Designing a minibinder against an Ilyobacter hydrolase

Target hydrolase: MIIAIDFDGTIVESAFPKIGKIKANAERVIKRLFGEGHKIIIWTCRPINNKGLDEMKKWLKENDIPYHKINENIDGIGMTTSNKVCADVYIDDMDVHCMEKGVDWYHIEEIFENTGVFRLKFPKPSRS

Starting binder, 75 residues: QRVNAVEIQPRRIGDDEYLFEAVFYMDDGSTIKKEGMTESEADRFRDFINREGEKAGYDFSYLEVLRLIETFENQ

The predicted pose of the binder on its target:
């Protein structure tokens, strides 16, 4: 699958123009998706002209967040789009369903487990 | 020692380059890793682990994990 993920308010808490604290489980779930062979697009409104995008790229590398593209389609999708990146799933705190409680990476992971997005069948790590 | 879980995780090796590793989390807190897989190898290893897990009821000792890795590498 191709998964488009916003940055501010989704991977990190909203603090724009600064970068907020990483949200609980965001790193682990994104790494799990990437390790399962899914394609990750970071889809952000951060601007080019004030270094906001460059600051985010540096932060993603330093915090070990894997991705394939930033604000661009995955290679080889067989079409060209206008301003919208083409993805199967979009994760964004500006989704109407997130207006009350924001992004919950525990719940997102459960949805992906229940819809067969994770193909490795072994149990996930226990914390008990 | 028994396996609690397994995950396949990316490891960054360059600006836009990744290899993959399988991490077996043991019930004593230790891990066993199979490192340095390409994406294609990781796909094949995932399928192999699912098949062997189904046969064994998803219950492996430390030594059985090492044998799984060796068996895969010899195919």
């Amino acid at each position: 699958m191709i998964i488009a993920i916003d940055f501010d308010g989704t991977i990190v808490e909203s603090a724009f123009p600064k970068i907020g604290k990483i949200k609980a489980n965001a790193e682990r779930v994104i790494k799990r998706l990437f390790g399962e062979g899914h394609k990750i697009i970071i889809w952000t409104c951060r601007p080019i002209n004030n270094k906001g995008l460059d600051e985010m790229k540096k932060w993603l590398k330093e915090n070990d967040i894997p991705y394939h593209k930033i604000n661009e389609n995955i290679d080889g999708i067989g079409m060209t789009t206008s301003n919208k990146v083409c993805a199967d799933v979009y994760i964004d705190d500006m989704d109407v369903h997130c207006m009350e409680k924001g992004v919950d990476w525990y719940h997102i992971e459960e949805i992906f487990e229940n819809t067969g997005v994770f193909r490795l069948k072994f149990p996930k790590p226990s914390r008990s | 020692q028994r396996v609690n879980a397994v995950e396949i995780q990316p490891r960054r090796i360059g600006d836009d380059e990744y290899l993959f590793e399988a991490v077996f989390y043991m019930d004593d807190g230790s891990t066993i890793k199979k490192e340095g897989m390409t994406e294609s190898e990781a796909d094949r290893f995932r399928d192999f682990i699912n098949r062997e897990g189904e046969k064994a009821g998803y219950d492996f000792s430390y030594l059985e994990v090492l044998r799984l890795i060796e068996t895969f590498e010899n195919q």

The site had two main parts. In one, a target helix carrying K31, F34, G35 and E36 lay beside P66, with K61 nearby. In the other, the target loop from R119 to K124 presented hydrophobic L120 and F122 among basic side chains. The binder met this surface with two strands, a helix and adjoining loops.

All structures and binding outcomes here were predicted by computation, and none was measured. Each variant was built on, and compared with, the best design so far, called the template.

1. F20->H made the modelled interface deteriorate. In the binder's second strand, F20 had rested against target F34 and G35, where the absence of a glycine side chain leaves room for a ring. The histidine variant could not be placed reliably, so its contacts were unknown, but its more polar ring probably suited this patch less well. The starting design remained the template.

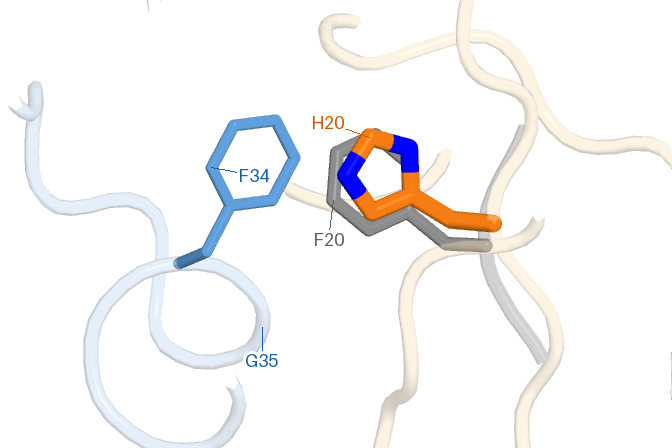
Binder F20->H beside target F34 and G35, with the old side chain gray, the new one orange and target residues blue. Each close-up shows one of several predicted models, with close polar atoms joined by dashes; the text follows the consensus of the predictions, so the two can differ.

2. With V6->A/I49->L, the modelled interface improved. In the first strand, V6 had touched target L120 and F122; alanine kept F122 and formed a backbone-to-backbone hydrogen bond with target P123. In the first helix, L49 contacted target L120 and F122 as isoleucine had. A smaller residue at position 6 may have let the backbones approach, although neither mutation was tested alone. This variant became the template.

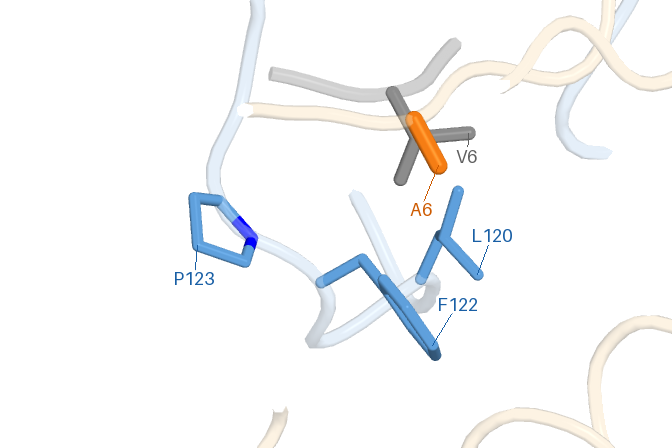
Binder V6->A with target L120, F122 and P123.

3. D15->Y/Y25->K left the modelled interface about the same. Binder loop residue 15 exchanged its salt bridge to target K61 for packing and a backbone hydrogen bond with that lysine, while binder D16 took up the salt bridge. In the second strand, position 25 lost its contact with target P125. Gains and losses may have balanced, and neither mutation was kept.

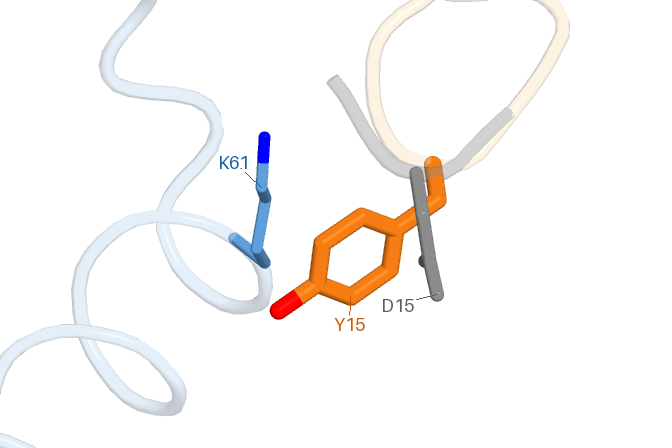
Binder D15->Y next to target K61.

4. The modelled interface changed little with F20->M/F24->Y, and the template stood. Methionine covered target F34 and G35 as F20 had, suggesting that nonpolar bulk mattered more there than an aromatic ring. Further along the second strand, tyrosine failed to hold the contact that F24 had made with target F122.

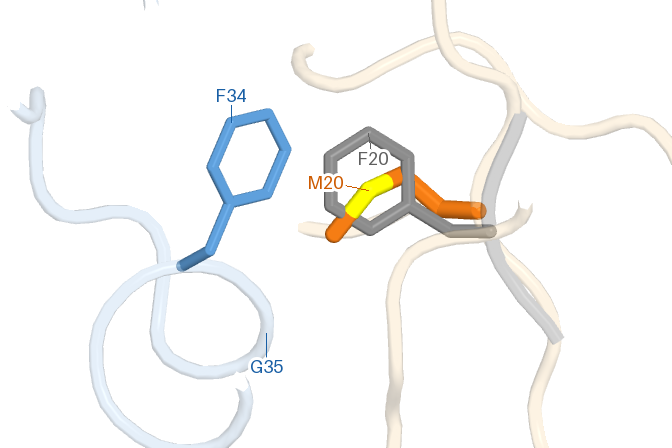
Binder F20->M beside target F34 and G35.

5. R12->L/D43->S made no appreciable difference to the modelled interface and was set aside. In the first strand, R12 had lain against target K61 and hydrogen-bonded to the backbone of target I65. In the first helix, D43 had formed a salt bridge with target R119. Neither replacement held a lasting contact, so these polar interactions appeared dispensable.

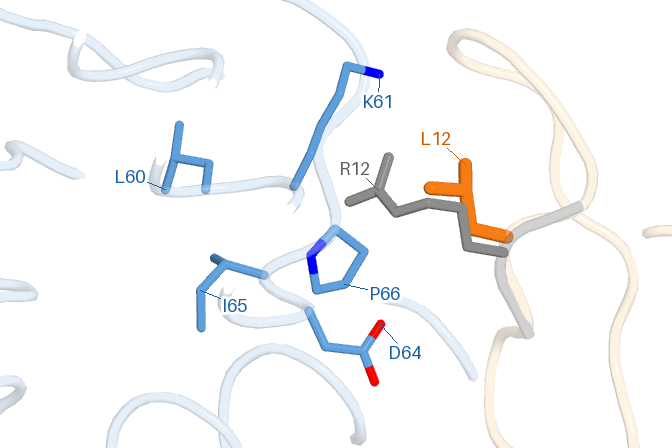
Binder R12->L near target K61, D64 and I65.

6. After A6->N, the modelled interface deteriorated, and alanine was retained. Asparagine preserved both the packing against target F122 and the backbone hydrogen bond with target P123, so the contacts did not explain the result. One possibility was the cost of holding a polar amide beside a hydrophobic ring.

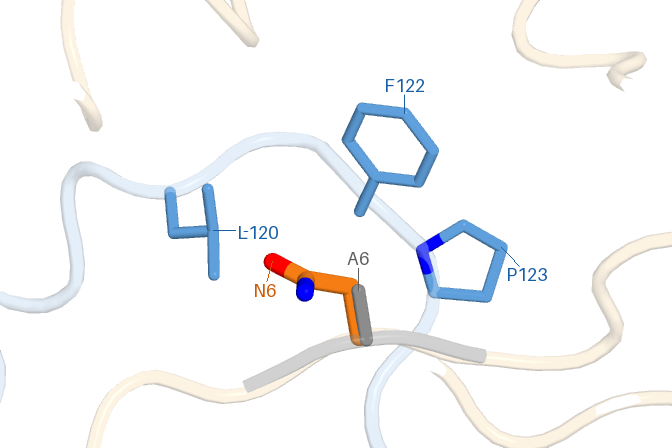
Binder A6->N with target L120, F122 and P123.

7. Y18->A/D43->N caused the modelled interface to deteriorate and was dropped. In the second strand, Y18 had spanned target F34 and P66, whereas alanine reached only F34. Binder N43 gave up the salt bridge to target R119 and merely grazed target E36 and G37, and binder R46 lost its salt bridge to E36. Since variant 5 had tolerated the loss of D43, removal of the tyrosine ring was the likelier cause.

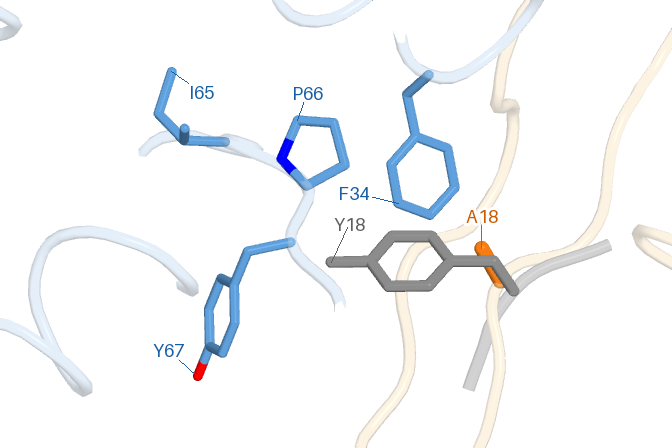
Binder Y18->A among target F34, I65, P66 and Y67.

8. With D43->E, the modelled interface was essentially unchanged. Glutamate preserved the negative charge, but the longer side chain only brushed target R119 where aspartate had formed a salt bridge. This supported the inference that the bridge contributed little, as is common for charge pairs that compete with water. The template kept D43.

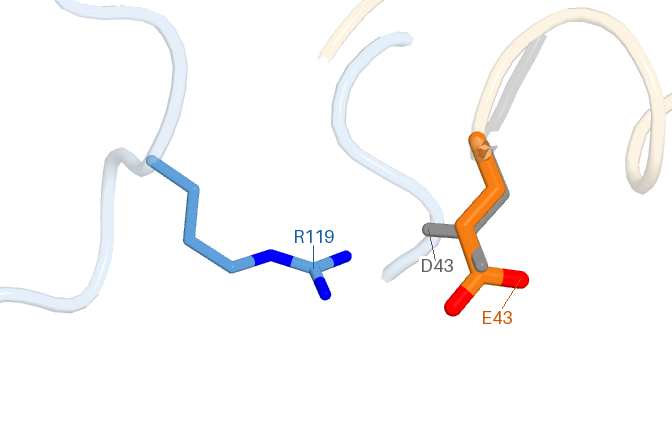
Binder D43->E next to target R119.

9. The modelled interface deteriorated with N50->D, which was not adopted. From the first helix, N50 had hydrogen-bonded to the backbone of target R119 and K121 and leaned on K121. Aspartate made only marginal contact with R119. Although similar in shape, it lacks the amide group that can donate hydrogen bonds to backbone carbonyls, and attraction to the basic loop apparently did not compensate.

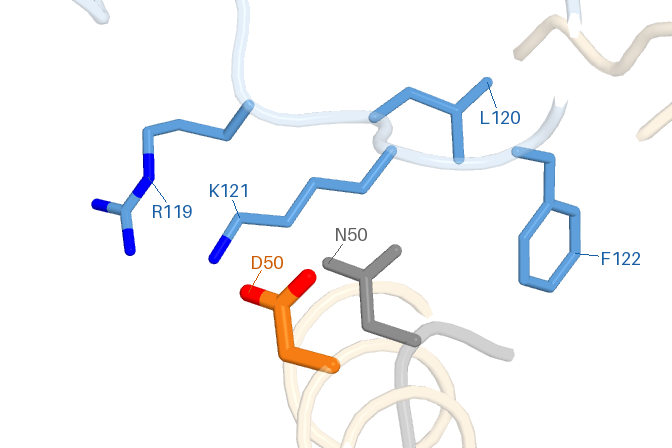
Binder N50->D along target residues R119 to F122.

10. R46->Q improved the modelled interface. In the first helix, arginine had made a salt bridge with target E36 and hydrogen bonds to the backbone of target G35 and E36, but it had also placed a positive charge near target R119. Glutamine maintained packing against target E36, R119 and L120 and hydrogen-bonded to the L120 backbone. Relief of repulsion, together with the new bond, plausibly outweighed the lost interactions. Q46 joined A6 and L49 in the template.

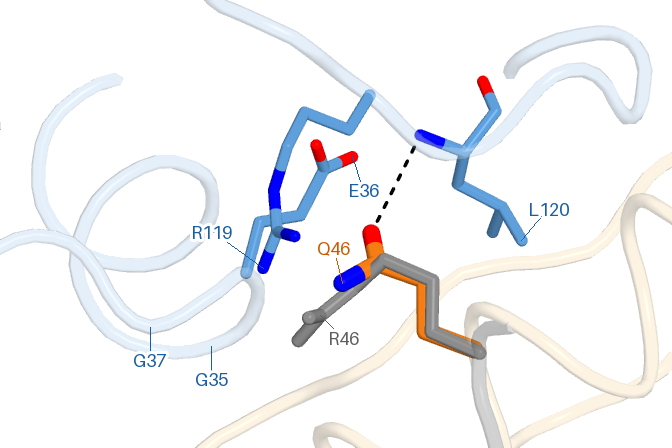
Binder R46->Q with target G35, E36, R119 and L120.

11. With P10->T/F20->E, the modelled interface deteriorated sharply, and the variant was discarded. In the first strand, P10 had nestled against target K31, F34 and P66, while binder F20 covered target F34 and G35. No dependable binding arrangement emerged for the variant. Placing a hydroxyl and a charge on this largely nonpolar patch was probably costly, but the two effects could not be separated.

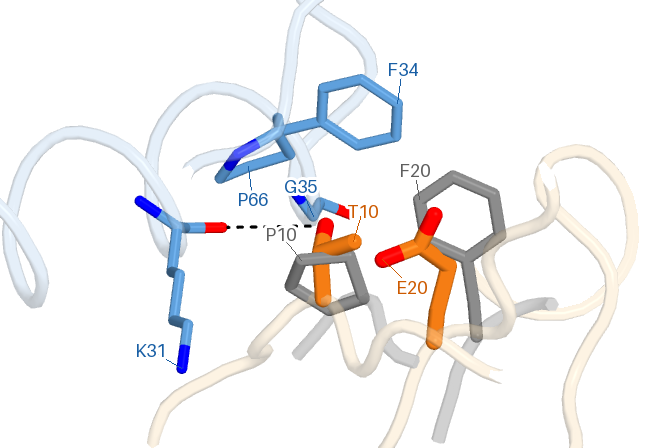
Binder P10->T/F20->E with target K31, F34, G35 and P66.

12. Y58->A left the modelled interface much as it was. This binder loop tyrosine had contacted target K121 and F122, whereas alanine touched target K124. Meanwhile, target F122 gained packing from binder F24 and a backbone hydrogen bond with binder A6, although binder V3 and A5 lost some contacts. The rearrangement may have offset the missing ring. The template did not change.

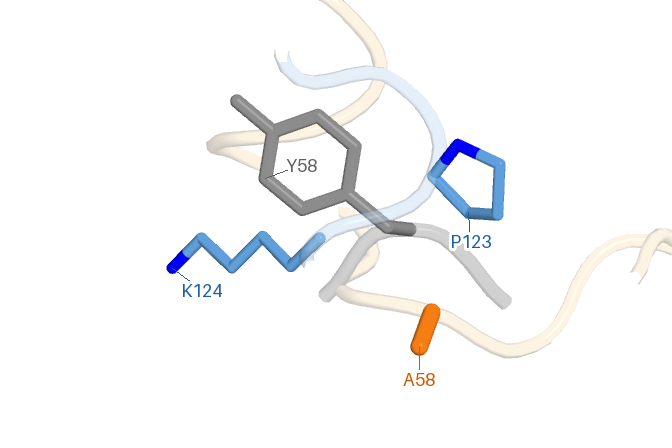
Binder Y58->A near target P123 and K124, with the old binder laid onto the new pose.

13. Q9->E led the modelled interface to deteriorate and was rejected. In the first strand, Q9 had only skimmed target G35, and glutamate found no stable partner. Elsewhere, binder Q46 lost its hydrogen bond to the backbone of target L120. That loss may have contributed, but the local contacts offered little explanation.

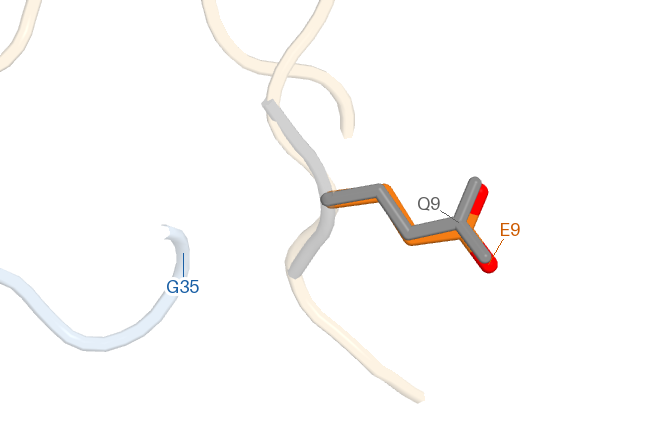
Binder Q9->E beside target G35.

14. The modelled interface held roughly level with R12->Y/L49->I, and neither mutation was carried forward. Binder Y12 still lay against target K61 but lacked arginine's hydrogen bond to its backbone. Binder I49 contacted target L120 and F122 just as leucine had. Tolerance of this reversal hinted that V6->A had mattered more in variant 2, though the accompanying mutation left that uncertain.

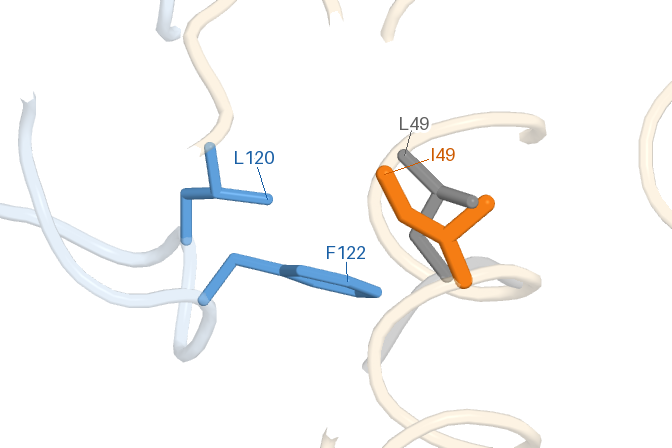
Binder L49->I with target L120 and F122.

15. Under Q9->D/R12->K, the modelled interface deteriorated, so the template stayed. Binder D9 made no persistent contact, K12 only grazed target K61 and D64, and binder P10 lost its contact with target P66. Leucine and tyrosine had been tolerated at position 12 in other pairs, whereas glutamate alone had been harmful at position 9. The new acid was therefore the stronger suspect.

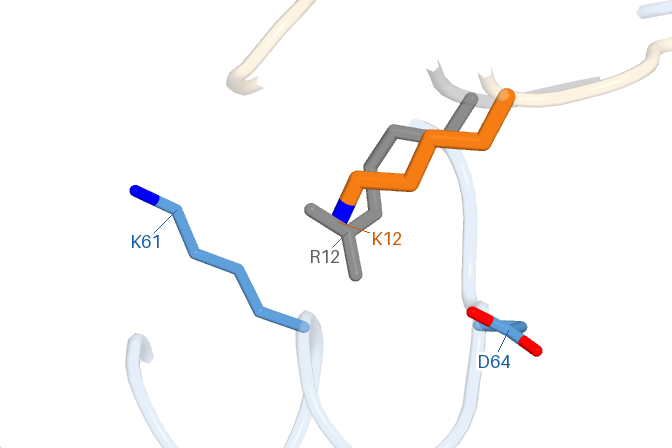
Binder R12->K near target K61 and D64.

16. The modelled interface improved with Q9->L/Y58->A. Where glutamine had scarcely reached target G35, leucine settled against target K31, probably along the nonpolar stem of the lysine. Binder A58 had no regular contact in place of tyrosine's with target K121 and F122, but binder F24 and L68 now met F122. Because Y58->A alone had been neutral on the same template, Q9->L appeared responsible, at least in combination with A58. Both mutations entered the template.

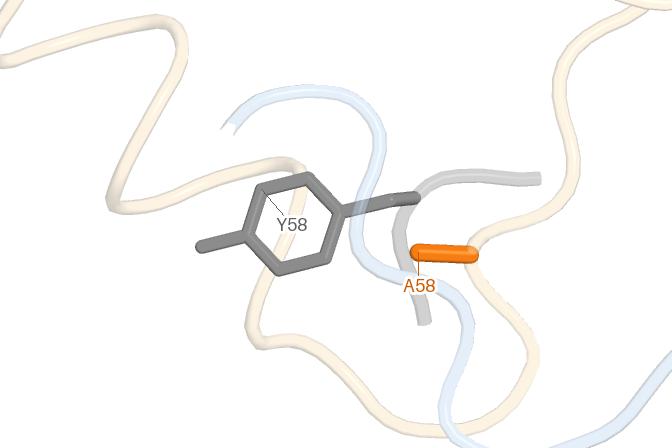
Binder Y58->A, with the old binder laid onto the new pose and no target residue close enough to draw.

17. N50->F/A56->S made the modelled interface deteriorate severely and was abandoned. Phenylalanine rested against target R119 but could not reproduce asparagine's hydrogen bonds to the backbone of target R119 and K121. Binder L9 and P10 also lost contacts across the site. Binder loop position 56 had no consistent target contact before or after, so the lost amide was the likelier cause, in agreement with variant 9.

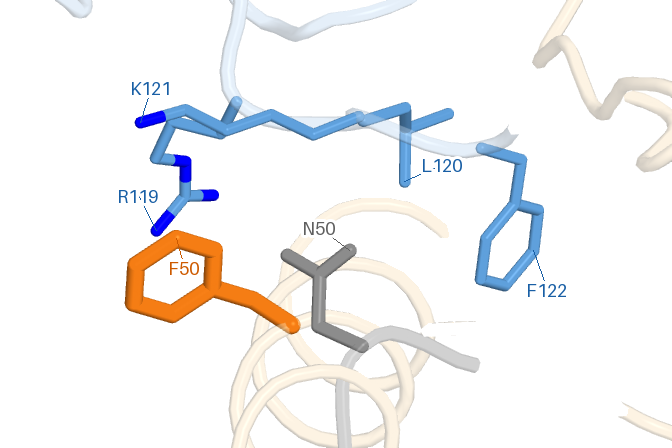
Binder N50->F along target residues R119 to F122.

18. A56->H had little effect on the modelled interface. Neither alanine nor histidine engaged the target steadily from this binder loop, which suggested room for a larger side chain but nothing gained by it. The template kept A56.

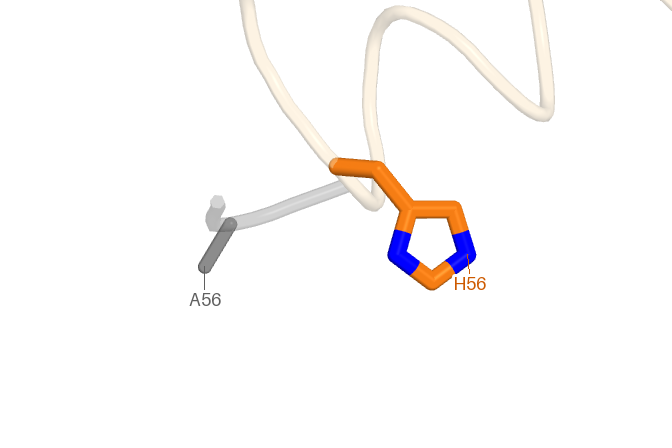
Binder A56->H, with the old binder laid onto the new pose and no target residue near enough to show.

19. With F24->W/A56->L, the modelled interface deteriorated greatly, and the pair was not kept. Binder F24 had packed against target F122, which tryptophan hardly reached. Binder L68 also lost F122, and binder V3 lost target P123. Position 56 still made no lasting contact. The bulkier ring may have disrupted the cluster around F122, although an effect of L56 on the binder itself could not be excluded.

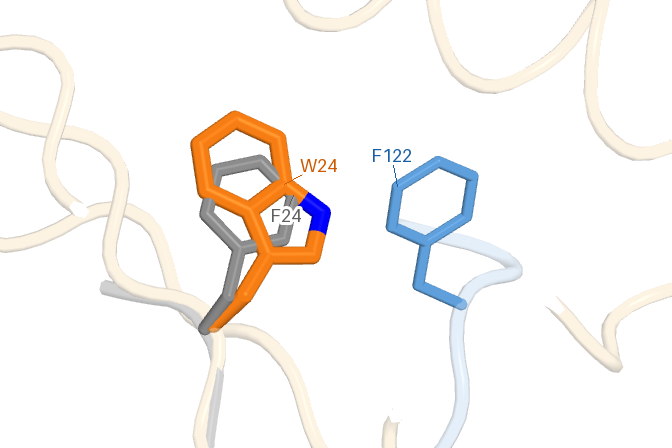
Binder F24->W next to target F122.

The best design was variant 16, which carried V6->A/Q9->L/R46->Q/I49->L/Y58->A. Its modelled interface was predicted with confidence and was greatly improved over that of the starting design.

Final binder: QRVNAAEILPRRIGDDEYLFEAVFYMDDGSTIKKEGMTESEADRFQDFLNREGEKAGADFSYLEVLRLIETFENQ

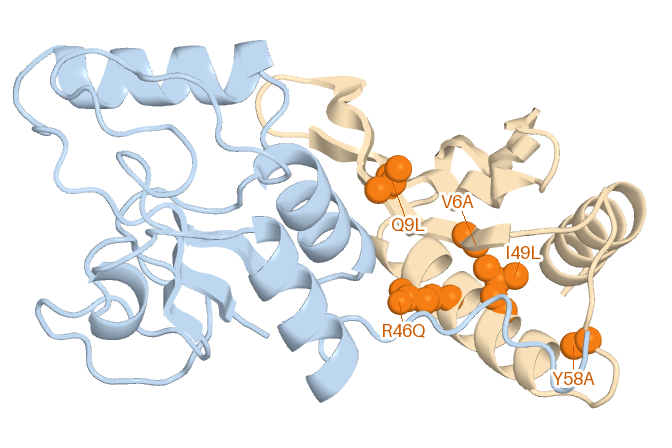
The final complex, with the target pale blue, the binder pale orange and side chains that differ from the start shown as orange spheres.

The predictions favored nonpolar coverage of both parts of the site. Around target K31, F34, G35 and P66, this came from binder L9, P10, a large ring at position 18, and phenylalanine or methionine at position 20. Around target L120 and F122, it came from a small alanine at binder position 6 and leucine or isoleucine at 49, supported by binder F24, F60 and L68. Along the target backbone from R119 to K121, the predictions favored neutral amides able to donate hydrogen bonds, namely binder Q46 and N50.

Binder positions 12, 15, 43 and 58 appeared more permissive, and the salt bridge from D43 seemed to add little. The choices to avoid in the binder, as modelled, were acids at 9 or 50, asparagine at 6, polar or charged residues at 20, and arginine at 46 beside target R119. Paired mutations also argued, less directly, against threonine at 10, alanine at 18, tryptophan at 24 and phenylalanine at 50.